# Designing a minibinder for holo-[acyl-carrier-protein] synthase

A lysine reaches out from a helix of bacterial holo-[acyl-carrier-protein] synthase, bringing a positive charge to a site otherwise built from strands and loops and rich in isoleucine, valine and methionine. This enzyme is our target, and the binder is a 71-residue miniprotein. Every structure and every verdict on binding here comes from computation rather than experiment.

Target sequence: MDKPVFAIDGISIGVDIIEVERIRAAFRRFGDRFLRKHFTPDEIAYCNAKVRPAESLAARFAAKEAFAKAYPGKTPLRWVDVEVAKLGKRPYYRLHRAAALYIAELSLTHTHEHAVAMAMVKLKDPS

Starting binder: MERELRDAFALAVAAVAGHGLELLKVRERPGSLIAIFRLTDKHAIRFEVYVDEDGRLGIDVDIIPIEDVNQ

The two are predicted to dock like this:
Amino acid sequence: MDKPVFAIDGISIGVDIIEVERIRAAFRRFGDRFLRKHFTPDEIAYCNAKVRPAESLAARFAAKEAFAKAYPGKTPLRWVDVEVAKLGKRPYYRLHRAAALYIAELSLTHTHEHAVAMAMVKLKDPS
Amino acid sequence: MERELRDAFALAVAAVAGHGLELLKVRERPGSLIAIFRLTDKHAIRFEVYVDEDGRLGIDVDIIPIEDVNQ
């Protein structure tokens, strides 16, 4: 069987582009409540260990938005249902609750000023 | 696979369309389609949809200097 896991039929692609300053402004305005609403404890711990935490937080926020834009489901998602994790240097989605009905591929990049994420999302094959 | 690649690329370009960015270039390579959009005066975003060596679709995004757009 040589067919790709992500066949064209049934895939969706989402993209999000944000300014890192938007994340800084949200944190200045709302503090730790902003962080806990939008990020899991593991995501917060990872990003806060970085030299420039806002850049890593912005990248994860963009990844969550990119997934949401591609998401074809009707059940509303919580921000923490779409978690960004790392395997070595490779970011990937760890999906929870309604989002876990899907598989998704993530590509992610950022500079000091912008974060960009691309998500390719497909419903899991039925069992 | 060529049709699947083109369809996925069309989805990627459509997903970017809502951000209002200027399209600078589209490139085709064997097994790969790339769209490059202006982000700022000095940087562009490079979106790629490709077929990997296992025949699966992949995606890649990067921010590149404007001077690299034609490379």

In the starting model, the binder's first helix lies along target I8, I13 and V15, and its H19 hydrogen-bonds to that lysine, K69, and to the backbone of V15. The binder's third and fourth strands cover a neighbouring surface that includes target S107, T109, V116, M118 and M120. Each round edits the running best, which is at first the starting design.

## The fourth strand and the loop after the helix

For round 1, consider I59Y. Relative to the running best, the binder's predicted affinity for the target is lowered. Binder I59 sits on the fourth strand, against target E105, S107, M118, A119 and M120. Tyrosine keeps only the methionines, and nearby binder L57 and V61 lose their hold on target M120 and M118, respectively.

The bulky ring probably fits less well between the strands than a branched aliphatic chain does, and new contacts from binder L11 and F47 do not make up for it. Isoleucine stays.

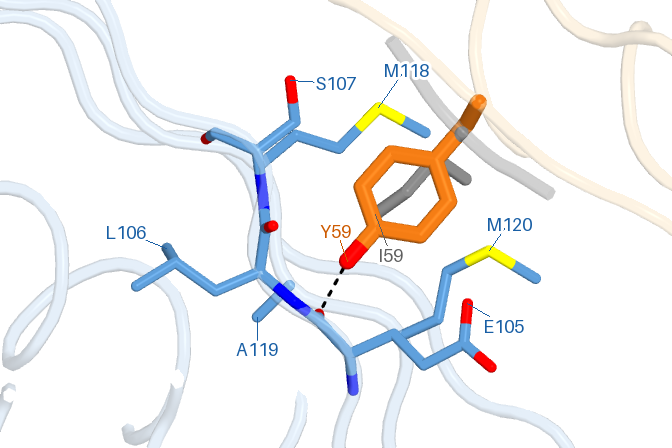
I59Y beside target E105, S107, M118 and M120, with the old side chain in gray, the new one in orange and target residues in blue. Dashes in these pictures mark polar contacts in a single prediction; only those that persist from model to model count as bonds in the text.

Round 2 brings L21Y, and its predicted consequence for complex formation is a loss. In the loop after the helix, either side chain rests against target I17. The difference appears at binder H19, which no longer lies against target D16 and I17. The larger ring may nudge the end of the helix out of place, and the edit is dropped.

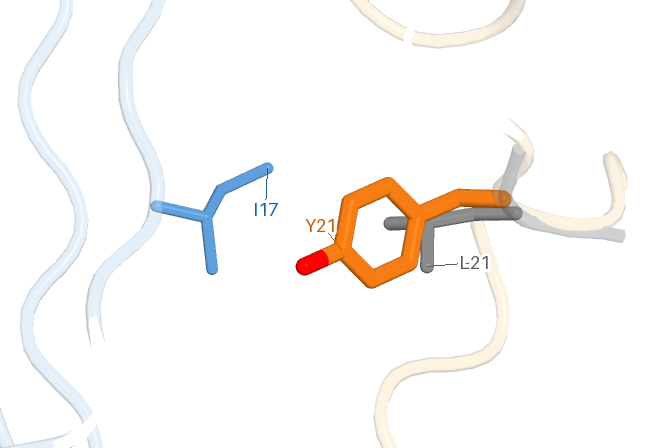
L21Y next to target I17.

For this binder, round 3's L21P/G55E/G58R is predicted to help binding greatly. On the fourth strand, binder G58 only grazes target M120, whereas arginine lies against target E105 and forms a salt bridge with it, despite the positive charge of target R90 nearby. Binder position 55 has no lasting contact before or after, and proline in the loop touches target I17 more lightly than leucine does.

The new contact with E105 is the most visible gain, but proline may also stiffen the loop, and replacing glycines often steadies a strand. No single edit can take the credit. All three are carried into the new running best.

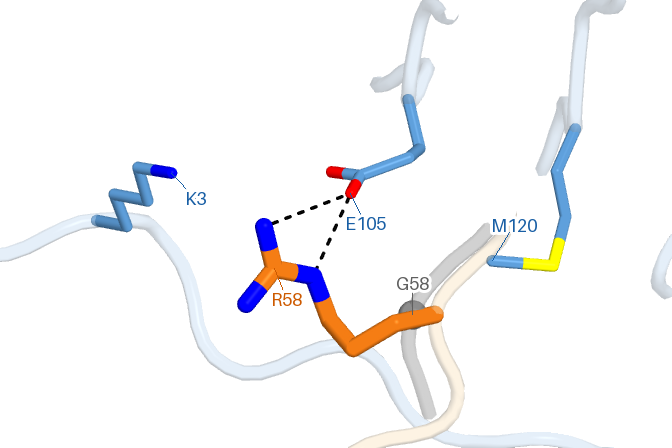
G58R with target K3, E105 and M120.

In round 4, R58K in the binder leaves predicted binding to the target about as it is. Lysine keeps the salt bridge to target E105, while giving up both arginine's close packing there and its proximity to target R90. Those changes may offset one another. With no clear gain, arginine stays.

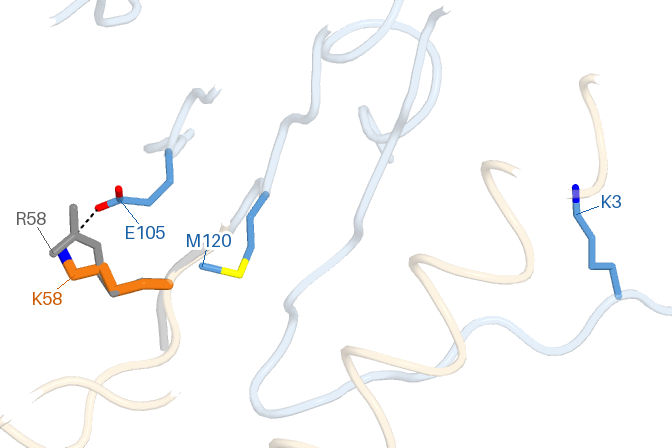
R58K with target K3, E105 and M120.

Under round 5's D62E variant, interaction with the target is expected to be essentially unaffected. Binder D62, on the fourth strand, hydrogen-bonds to target T109, and the longer glutamate only brushes it. Meanwhile, a backbone hydrogen bond appears between binder I59 and target E105. Either the exchange is even or the bond to T109 matters little. Aspartate is retained.

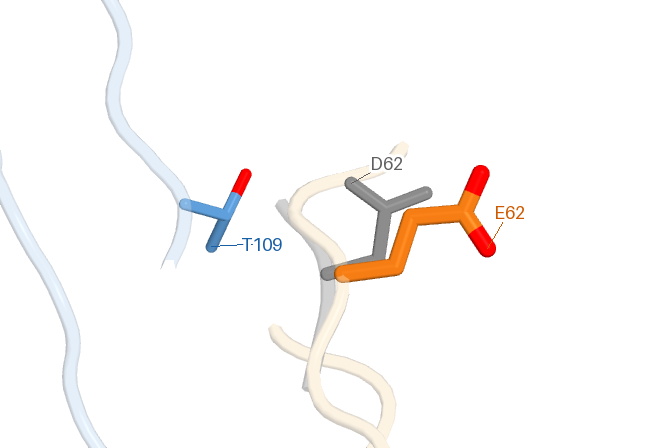
D62E next to target T109.

## Across the helix and the sheet

For round 6, consider L11I/L57W/V61H. Predicted affinity falls far below that of the running best. Binder V61 ties the fourth strand to target S107 through a backbone hydrogen bond and also meets target L108, T109 and V116. Histidine makes a hydrogen bond to S107 and touches T109, but loses the rest. On the helix, isoleucine gives up leucine's contact with target I13, while binder W57 keeps target M120 and adds target I11.

The binder moves, and its H19 loses the hydrogen bonds to target V15 and K69. A larger, polar residue in valine's snug place is a plausible cause, though the other edits could contribute as much. None is kept.

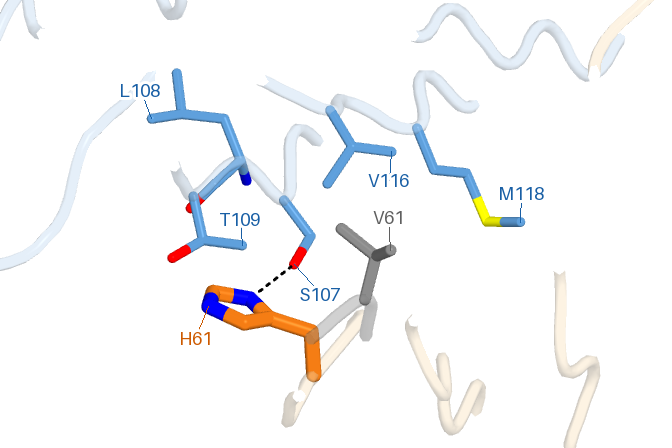
V61H among target S107, L108, T109, V116 and M118.

Round 7 brings A8W/L39E/R56I, and the computed consequence for complex formation is a large loss. On the helix, binder A8 scarcely reaches target I13, while tryptophan spreads over target F6, I8 and I13. Binder L39, in a loop, leans on target H114. Glutamate there hydrogen-bonds to target T111 and H114, but also approaches the like charge of target E113. Binder position 56 makes no lasting contact either way.

These local gains come with a changed pose in which binder L11 and A12 leave target I13, and binder A15 leaves target V15. The tryptophan may act as a wedge under the helix, although its effect is not isolated. The set is discarded.

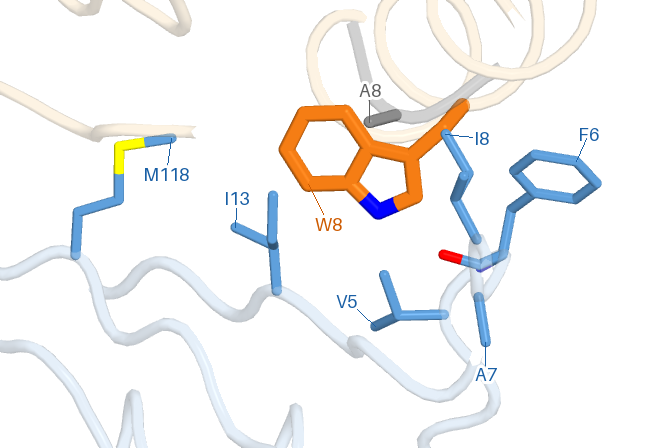
A8W near target F6, I8 and I13, with the old binder laid onto the new pose.

For this binder, round 8's H19F/T40N/I63S is predicted to hinder binding severely. Phenylalanine lacks the ring nitrogens with which histidine bonds to target V15 and K69, and in the rearranged complex it lands far away, around target E105, S107 and M118. Binder I63, on the fourth strand, covers target T109, H110, T111 and V116, but serine ends up beside target F6. Binder loop position 40 moves from skimming target H114 to skimming target I8 and D9.

Removing a polar anchor and a hydrophobic one together probably leaves too little to fix the binder's orientation. The running best is unchanged.

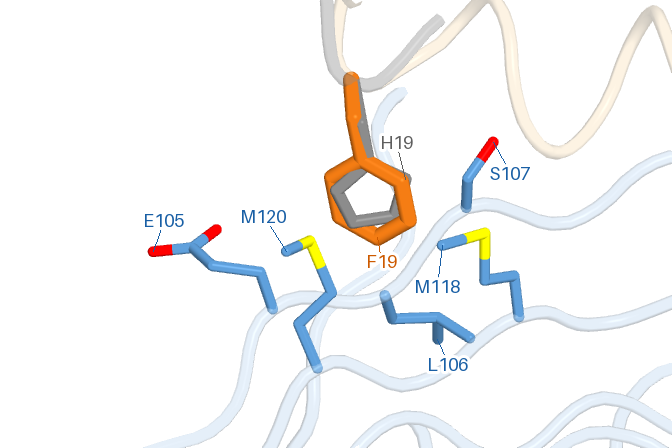
H19F near target E105, L106, S107, M118 and M120, with the old binder laid onto the new pose.

In round 9, P21F/F47W/R56F in the binder greatly weakens predicted binding to the target. Beforehand, binder P21 lightly touches target I17, F47 on the third strand rests on target M118, and R56 has no regular partner. Afterwards, the binder cannot be placed reliably, so there are no new contacts to interpret. Crowding by the aromatic rings is only a guess, and the edits are left behind.

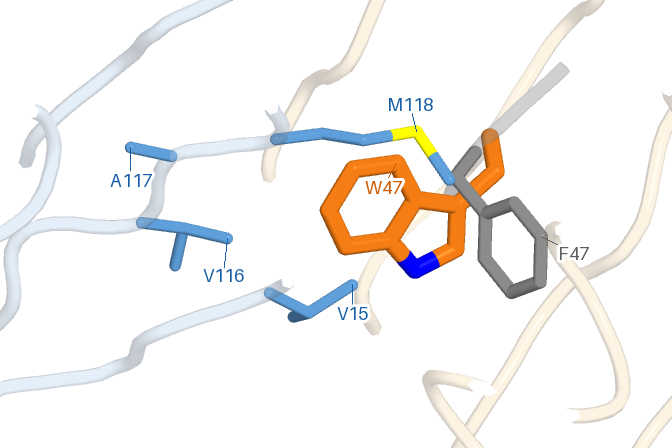
F47W with target V15, V116, A117 and M118.

## Along the first helix

Under round 10's E4P variant, interaction with the target is predicted to be favoured. Binder E4, near the start of the helix, touches target I8 but brings its negative charge close to target D9. Proline has no lasting target contact and removes that pairing. Elsewhere, binder H19 settles against target V15, binder V61 trades target V116 for M118, and binder I59 loses target E105 and A119.

Relief of charge repulsion is a reasonable explanation, and proline is generally easier to accommodate in a helix's first turn than in its middle. E4P joins the running best.

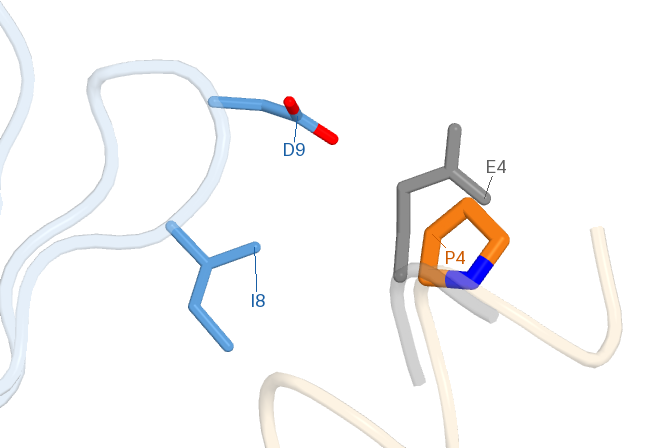
E4P beside target I8 and D9.

For round 11, consider A12E. Relative to the running best, modelled affinity is sharply lowered. Binder A12 points its methyl group at target I13. Glutamate touches both S12 and I13 of the target, but the binder slides: its L11 leaves target I13, its A15 leaves target V15, and its H19 loses the hydrogen bond to the V15 backbone. A long, charged side chain seems a poor fit for this close hydrophobic approach, and alanine stays.

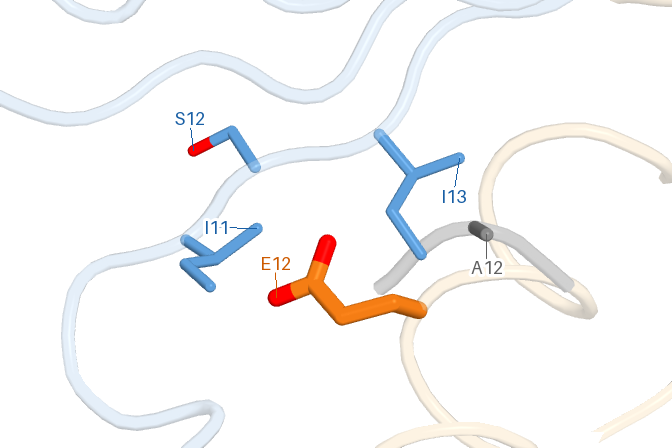
A12E near target I11, S12 and I13, with the old binder laid onto the new pose.

Round 12 brings A14R, which makes no clear difference to predicted complex formation. Neither alanine nor arginine keeps up a contact with the target from this helix position. It probably faces away from the interface enough to accept a long, charged side chain, unlike binder position 12. The edit is not adopted.

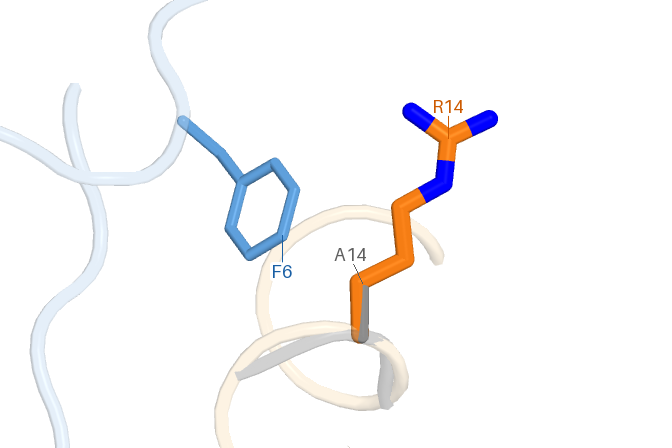
A14R with target F6.

## The strands and their helix neighbours

For this binder, round 13's R58L is predicted to be roughly binding-neutral. Leucine still lies against target E105, but the salt bridge is gone, as is the like-charge encounter with target R90. Since arginine, lysine and leucine each hold their own, a positive charge does not appear essential here. Whatever position 58 contributes in round 3 may come from having a substantial side chain in place of glycine. Arginine remains.

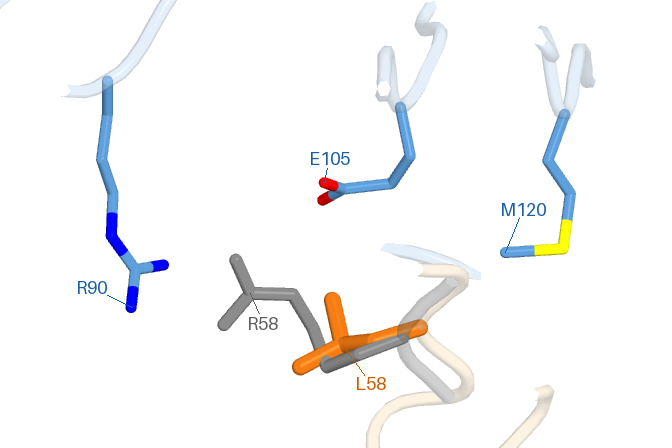
R58L with target R90, E105 and M120.

In round 14, F47I in the binder leaves computed binding to the target much as it is. The smaller side chain only grazes target M118, which phenylalanine contacts fully. On the adjacent strand, binder I59 regains target E105 and A119, and binder V61 regains target V116. The sheet seems able to settle around the missing bulk, but phenylalanine is retained.

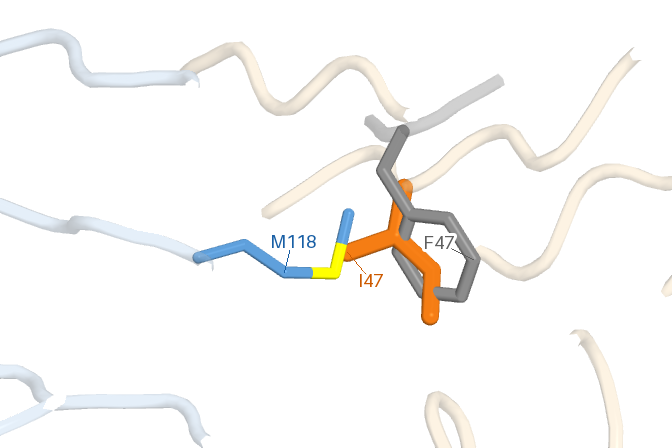
F47I next to target M118.

Under round 15's L11E/A14W/D62L variant, interaction with the target is expected to be disfavoured. Binder L11 nestles among target F6, A7, I8 and I13, and glutamate holds on to none of them. Binder position 14 still has no regular partner, and leucine at 62 cannot make aspartate's hydrogen bond to target T109. The binder repositions, pulling its A15 and H19 off target V15.

Charge in a hydrophobic patch is the likeliest culprit, since other single edits at 14 and 62 are tolerated, but this round does not isolate it. All three edits are dropped.

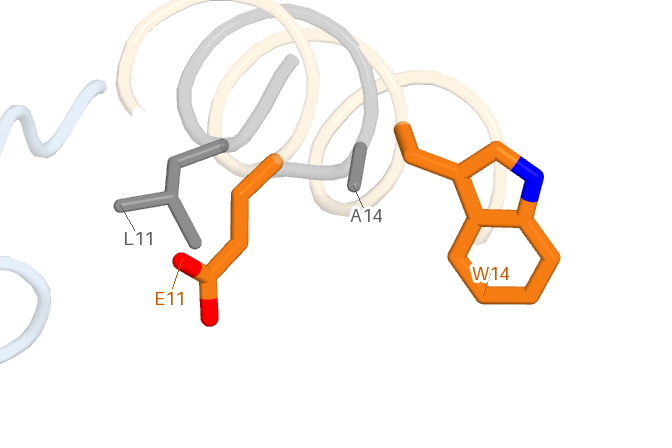
L11E and A14W, with the old binder laid onto the new pose and no target residue close enough to draw.

For round 16, consider I45Y. Predicted affinity is lower than that of the running best. From the third strand, binder I45 bridges target I17 and V116, whereas tyrosine keeps only I17. Binder H19 also loses its close fit against target V15, D16 and I17, even as binder I59 gains contacts. As with L21Y, a large ring beside target I17 appears to disturb the histidine. Isoleucine stays.

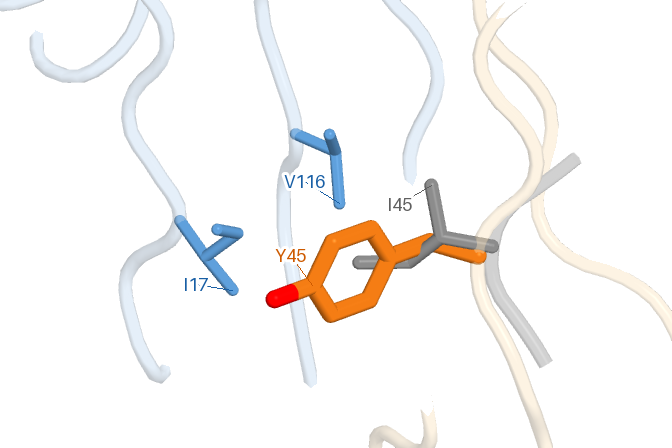
I45Y with target I17 and V116.

Round 17 brings A12G/I45E/L57P, and the predicted consequence for complex formation is a large loss. The original side chains all meet hydrophobic partners: binder A12 touches target I13, I45 spans target I17 and V116, and L57 rests on target M120. The variant gives no dependable arrangement of the complex, so contacts cannot tell us what fails. Glycine can loosen a helix, glutamate is costly to bury and proline interrupts a strand's hydrogen bonding. None is carried forward.

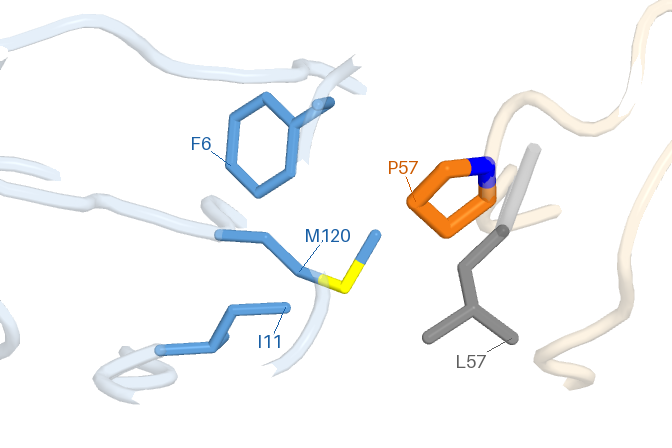
L57P with target F6, I11 and M120.

For this binder, round 18's I59L is modelled as about neutral for binding. In the running best, binder I59 leans on target M118, and leucine does the same. Together with I59Y, tried on the starting design, this suggests that a medium aliphatic side chain suits the position and that its exact branching matters little. Isoleucine is kept.

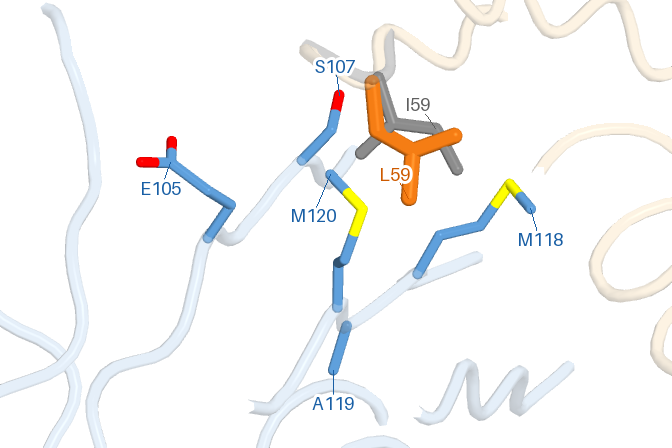
I59L among target E105, S107, M118, A119 and M120.

## The whole interface

The overall best design carries L21P/G55E/G58R from round 3 and E4P from round 10. It is predicted to bind far better than the starting design, and its interface is modelled with confidence.

Final binder: MERPLRDAFALAVAAVAGHGPELLKVRERPGSLIAIFRLTDKHAIRFEVYVDEDERLRIDVDIIPIEDVNQ

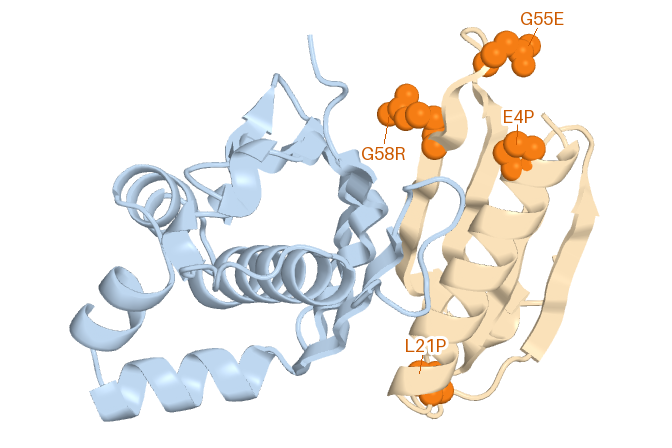
The final complex, with the target in pale blue, the binder in pale orange and side chains that differ from the start as orange spheres.

What does this target want from a binder? The predictions favour a helix with a close-fitting hydrophobic face: leucine at binder position 11 for target F6, A7, I8 and I13, a small residue at 12, and A15 and V16 against target V15. Binder H19 appears to locate that helix through hydrogen bonds to target K69 and the V15 backbone. It is never edited alone, but many weaker predictions disturb it. Near target D9, proline is favoured over glutamate at binder position 4.

On the binder's sheet, the predictions favour aliphatic side chains at 45 and 59, facing target I17, V116 and M118. Binder L57, V61 and I63 complete the hydrophobic surface, with V61 bonding through the backbone to target S107, though the evidence for these comes from combined edits. Binder position 47 accepts phenylalanine or isoleucine, and position 58 accepts arginine, lysine or leucine beside target E105.

The predictions argue against tyrosine at binder positions 21, 45 and 59, and against acidic residues on the helix's hydrophobic face. They also give little reason to chase extra contacts at the expense of the helix's position: every variant in which it lets go of target V15 is predicted to bind more weakly.